The target was a bacterial Roadblock/LAMTOR2 domain-containing protein.

Target sequence: MKNGLMEINETMGVWGSLICDNQGALLEDLTPPALNKATLENVSRHVLDIIGTIGEDLAGLHEVVLHYKQRKVFAVDIQQAILIVICTPSVDIPLLRMSVNVVLARWQSDPKIQKQFEKAFVERV

Starting minibinder sequence: MIDIYPLPGQLIVKMKVRVPLSATEDDLIEIAREKHERNKKLLDLFPGKYLIVVVIFAFEGLDEPPENLKILAATPDGVKVLN

Here is the predicted structure of the unmutated complex.
């Protein structure tokens, strides 16, 4: 999963990226070292709460962009997990979406990554 | 894709909705009002804000240059046509 996050972070304007499970627990991150795990998990839970709140309107869309003054947050619900990308306000969202879609397609066809998602899900049941 | 703007005093939620070519302005107004009502739950996460839901309507069978889109804003005070 880290190689995919590295690829996403190469998009101009990306500050960092992370994956959390459907409970907000951090699965993987590639963010600046000043951010600790507890902070990243708090961000993840906030994003999950937003997605869950509007999820009925997300049917078939799966993507949310949060526009804060100093940051944009691009979030994608990939069913087993949530991919969260933290960006500068000037990021090119269509370009970022293209990079994310390439990585997600690669993960969907990678048996090792699918086993990692399934292992994280089972351990919580 | 849904865009959310947490601004001072306001929360703007922007979305695109596809509708049949036969949809009337009254149909669009009702949809916008329903989207506003449905998204009031976001105020639990963004308390004290004035919720504005902007709906960009695209008509089935038309391409989507700005002149083919109908844009409505739903607020607590009613629904306004922006174009």

All structures and binding outcomes below are predictions, with no experimental measurement behind them.

The first mutant was I2M+P6D+R38L+L45Y. In the starting template, Ile2 touched the target's Ile54, Asp57 and Leu58, Pro6 its Tyr68, Arg38 its Glu56, and Leu45 its Asp49 and Ile50. Relative to this template, predicted affinity was lowered. Met2 exchanged target Asp57 and Leu58 for Leu61, Leu38 lacked the salt bridge to Glu56, and Tyr45 missed Ile50. Any of these losses may have contributed.

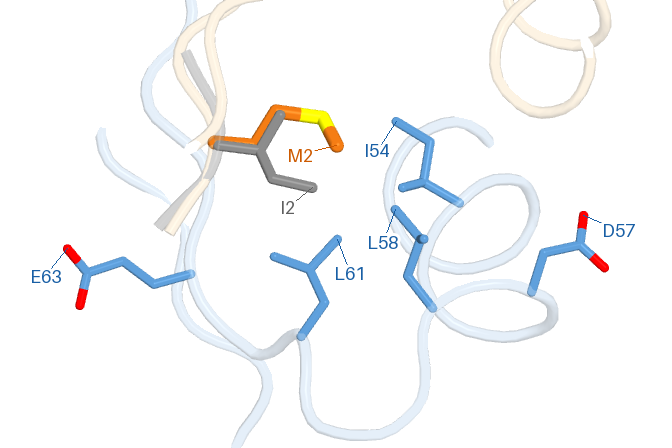
I2M, with the old side chain in gray, the new one in orange, and target Ile54, Asp57, Leu58 and Leu61 in blue. Each close-up shows one of several predicted models, with close polar atoms joined by dashes; only those that persist from model to model count as bonds in the text.

M1F+Y5H replaced Met1, which lay against target Glu63, Val65, Ile93 and Arg97, and Tyr5, which rested on target His67. In this mutant, modelled binding was far weaker than in the template. His5 still met His67, but Phe1 lost Ile93, perhaps because a rigid ring fitted less well than flexible methionine.

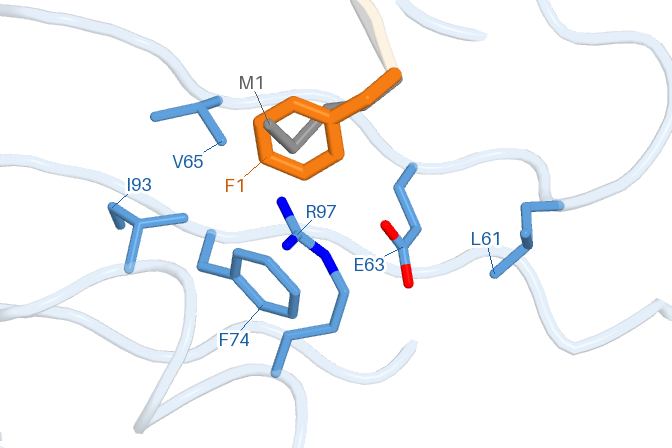
M1F among target Glu63, Val65, Ile93 and Arg97.

Of the residues changed in D3E+K16P+E25K+L43G, only Asp3 had a steady partner, the target's His67. The prediction was improved binding, and this mutant became the template. Glu3 preserved the hydrogen bond to His67, while Pro16 and Ile2 both gained contact with target Leu61. Covering that hydrophobic side chain may have helped, although no single mutation could be credited.

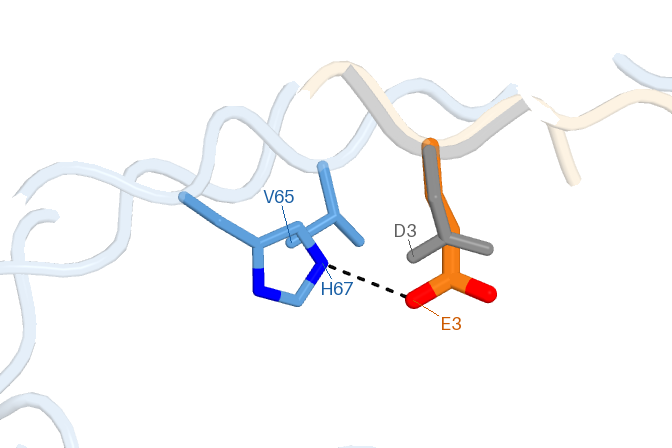
D3E beside target Val65 and His67.

Next came I4T+R38Q+K41R+L45F. In the template, Ile4 sat against target Val64 and Leu66, Arg38 now paired with Asp57, Lys41 grazed Thr53, and Leu45 covered Asp49 and Ile50. Computed affinity was greatly lowered. No reliable binding arrangement emerged, though placing polar threonine against a hydrophobic patch was one plausible cause.

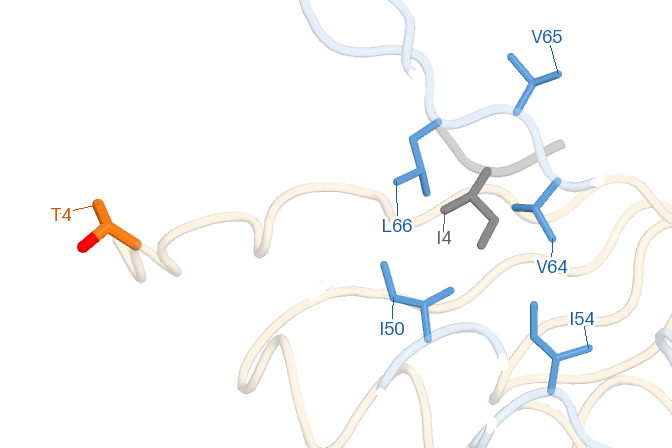
I4T overlaid on the template's pose, near target Val64, Val65 and Leu66.

K40R+Y50R altered two binder residues with no persistent target contact. Binding was predicted to be stronger than in the template, and both mutations were carried forward. Neither arginine engaged the target. Elsewhere, Leu42 gained target Ile50 and Ile2 lost target Asp57, shifts that did not clearly explain the gain.

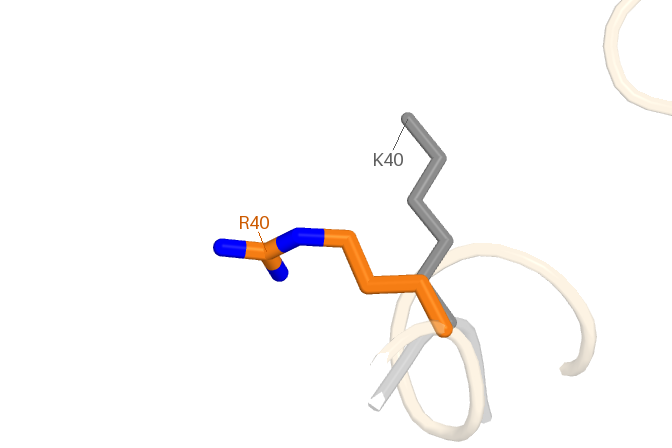
K40R, with no target residue near enough to draw.

D26E+V55P also changed residues away from the interface, in the binder's first helix and third strand. Predicted binding was essentially unchanged, and the template was retained. Neither new residue found a steady partner on the target.

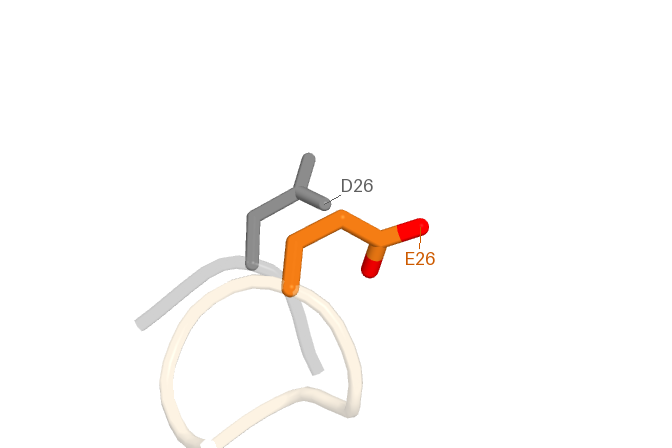
D26E, with no target residue close by.

E3R+I4V affected the binder's first strand, where Glu3 hydrogen-bonded to target His67 and Ile4 contacted target Val64 and Leu66. Relative to the template, expected affinity fell sharply. Arg3 still bonded to His67, but Val4 no longer reached Val64, and binder Ile2 lost its backbone hydrogen bond to target Glu63. The shorter side chain, the reversed charge or both may have loosened the strand pairing.

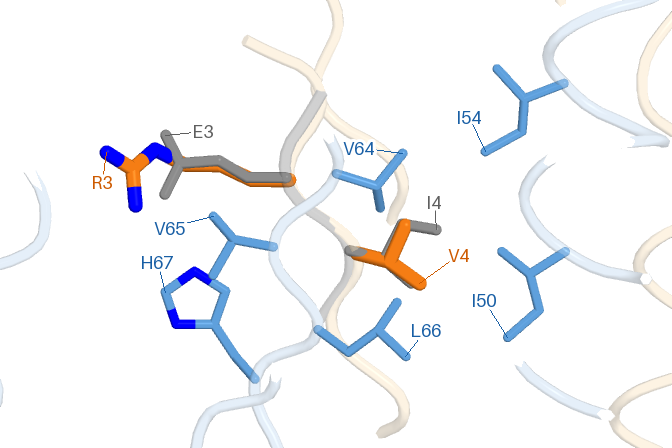
I4V and E3R along target Val64, Val65, Leu66 and His67.

E3S+K41F+L42S+L45D replaced Glu3, the partner of target His67, and three helix residues that together faced target Asp49, Ile50, Thr53 and Ile54. The modelled association was much weaker than the template's. Ser3 kept its hydrogen bond and Phe41 made no steady contact. Ser42 bonded to the backbone of target Thr53 but left both isoleucines, while Asp45 lay close to target Asp49. Lost hydrophobic packing and charge repulsion were the likely costs.

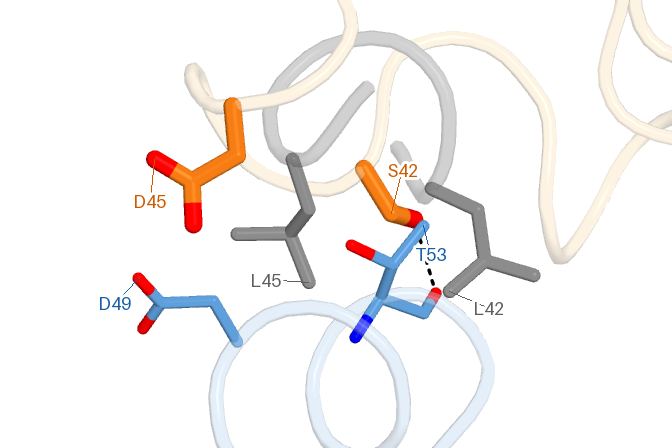
L42S and L45D near target Asp49 and Thr53, with the template overlaid on the new pose.

I2G+I4R+Y5K+M15F removed Ile2 from target Ile54, Leu58 and Leu61, Ile4 from Val64 and Leu66, Tyr5 from His67, and Met15 from Asp57. The prediction was severely weakened binding. The mutant could not be placed with confidence, possibly because neither glycine nor charged arginine could stand in for a hydrophobic anchor.

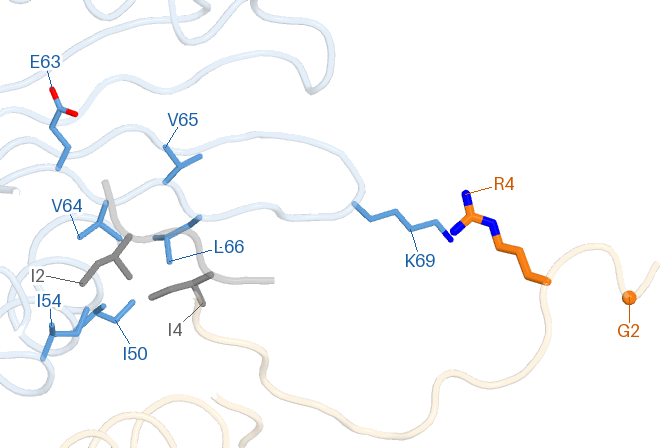
I4R and I2G overlaid on the template's pose, near target Ile54, Val64 and Leu66.

R38Y+K41V changed Arg38, which formed a salt bridge with target Asp57, and Lys41, which only brushed target Thr53. Predicted affinity was markedly lowered. Tyr38 and Val41 rested against the same respective partners, but the salt bridge was gone, suggesting that positive charge mattered beside this acidic stretch.

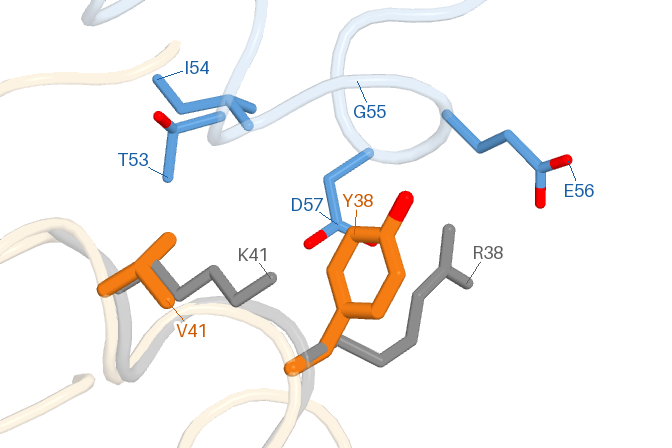
R38Y and K41V facing target Thr53, Glu56 and Asp57.

K41V+L42E again replaced the peripheral Lys41, this time with Leu42, which contacted target Ile50, Thr53 and Ile54. In this mutant, computed binding was far weaker than in the template. Glu42 made no lasting contact, and binder Ile2 and Pro16 both lost target Leu61. A carboxylate probably suited the hydrophobic patch poorly, although K41V could have shared the blame.

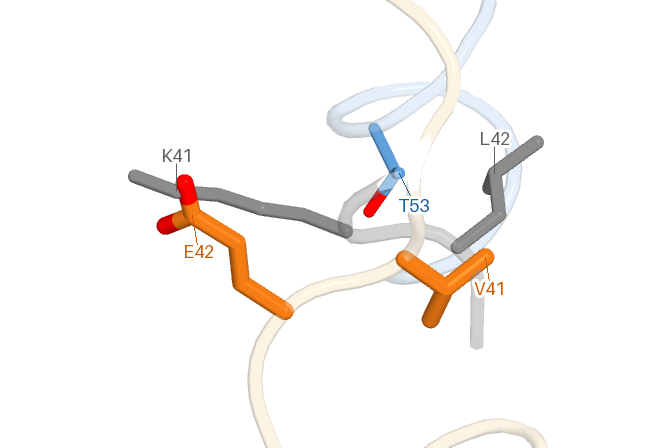
L42E and K41V near target Thr53, with the template overlaid on the new pose.

S22G+G43L+V55P+L62K involved no residue in steady contact with the target. The prediction was weakened binding. The new residues also stayed off the interface, and a regained contact between binder Ile2 and target Asp57 offered no clear explanation.

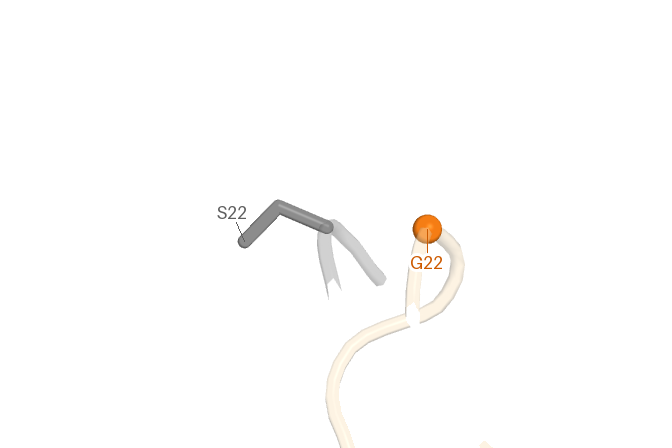
S22G, with no target residue within drawing range.

In I2H+M15R+K35Y+N39H, the mutated residues were Ile2, seated on target Ile54, Leu58 and Leu61, and three partners of target Asp57. Modelled affinity dropped steeply relative to the template. His2 kept its backbone hydrogen bonds but lost both leucines, Arg15 scarcely reached Asp57, and Tyr35 and His39 made no steady contact. Backbone pairing apparently could not make up for these side-chain losses.

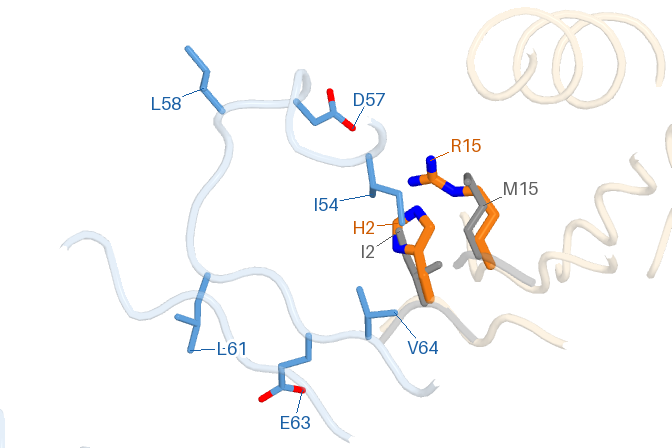
I2H and M15R near target Ile54, Asp57, Leu58 and Leu61.

I2W+I4S changed only the two strand isoleucines, which together touched target Ile54, Leu58, Leu61, Val64 and Leu66. Binding was expected to be much weaker than in the template. No dependable complex was obtained. Tryptophan may have been too bulky, serine too small and polar, or both.

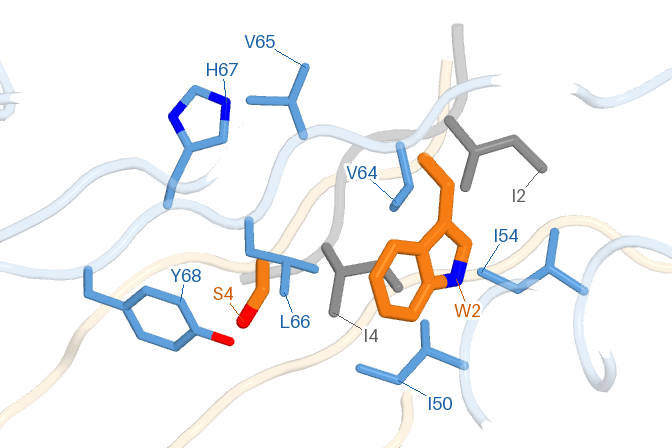
I2W and I4S with target Ile50, Ile54, Val64 and Leu66.

I4L+Y5D+K41M+L45I replaced strand residues touching target Val64, Leu66 and His67, and helix residues beside target Asp49, Ile50 and Thr53. The computed outcome was greatly weakened binding. The binder's placement was uncertain, so contacts gave no explanation. Loss of the Tyr5 ring or altered branching at binder positions 4 and 45 might have contributed.

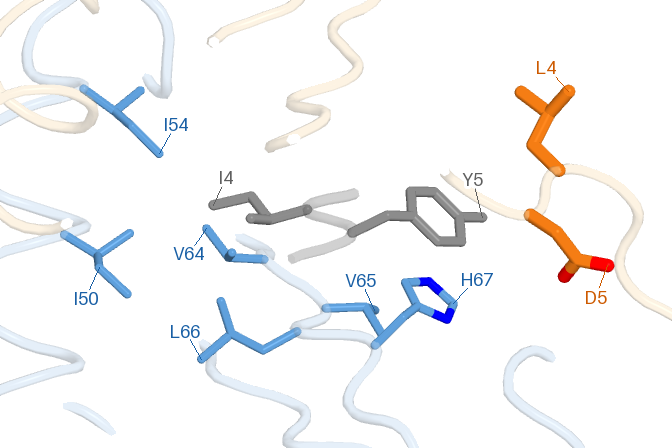
I4L and Y5D overlaid on the template's pose, near target Val64, Leu66 and His67.

E34K+G43L changed two binder helix residues that lacked steady target contacts. Predicted affinity was neither appreciably raised nor lowered, and the template stood. Both new residues remained off the interface. Since restoring Leu43 was tolerated here, L43G was probably not the main source of the earlier gain.

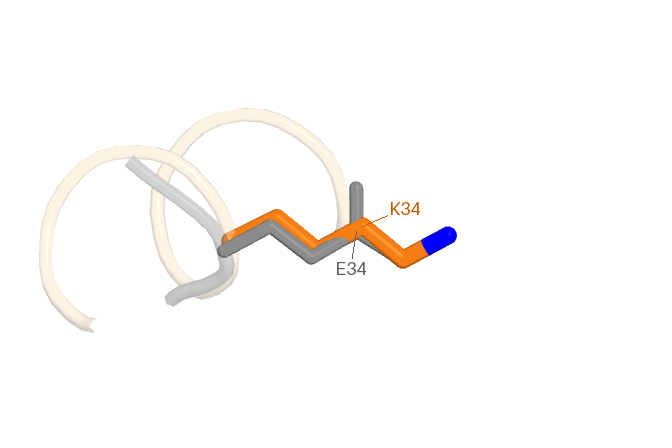
E34K, with no target residue close enough to show.

K35F+N39K replaced Lys35 and Asn39, which held target Asp57 by a salt bridge and a hydrogen bond, respectively. In this mutant, predicted binding was far weaker than in the template. Phe35 touched target Leu58, and Lys39 bonded to target Asp57 and the Ile54 backbone, but binder Met15 and Pro16 lost their contacts. The relocated salt bridge seemingly could not replace the original arrangement.

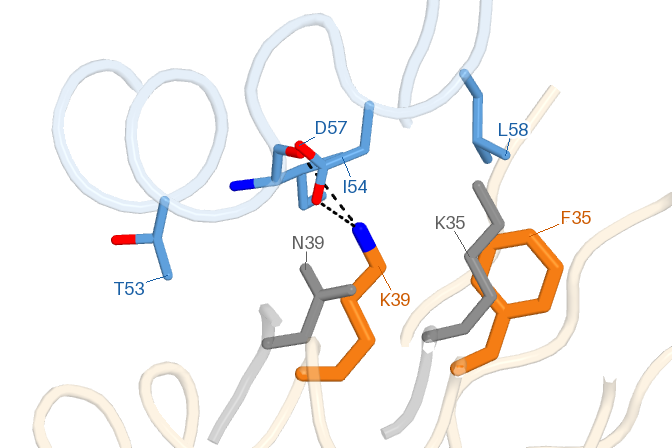
N39K and K35F beside target Ile54, Asp57 and Leu58.

The best design overall carried D3E+K16P+E25K+K40R+L43G+Y50R and was predicted to bind far better than the starting minibinder.

Final sequence: MIEIYPLPGQLIVKMPVRVPLSATKDDLIEIAREKHERNRKLGDLFPGKRLIVVVIFAFEGLDEPPENLKILAATPDGVKVLN

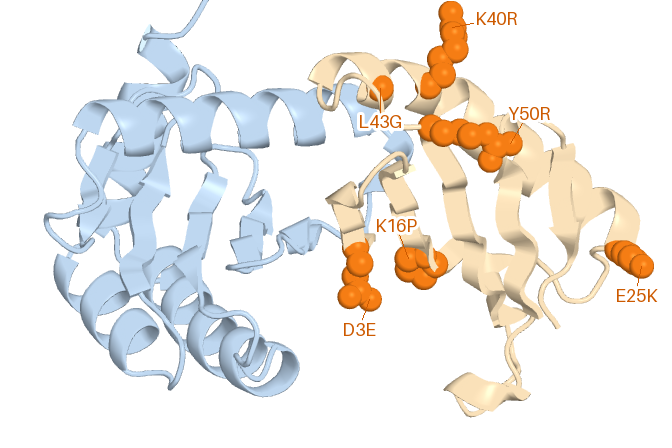
The final complex, with the target in pale blue, the binder in pale orange, and side chains that differ from the start as orange spheres.

The predictions favored a binder whose first strand paired with the backbone of target Glu63, Val65 and His67, with isoleucines at binder positions 2 and 4 covering the adjacent hydrophobic surface. Around these, the preferred design had flexible Met1 reaching target Ile93, Glu3 and Tyr5 hydrogen-bonding to target His67, and Pro6 and Pro16 against target Tyr68 and Leu61. From the binder's helix and the loop after it, nonpolar Leu42, Leu45 and Phe46 covered the region around target Ile50, while positive Lys35 and Arg38 and polar Asn39 surrounded target Asp57.

The predictions disfavored mutants that resized the strand isoleucines or made them polar, put polar or acidic residues at binder positions 42 and 45, or rearranged the partners of target Asp57. Because mutations always came in groups, each of these preferences remained an inference. Both predicted gains left the hydrophobic anchors and the Asp57 partners unmutated, and arose from conservative or peripheral changes.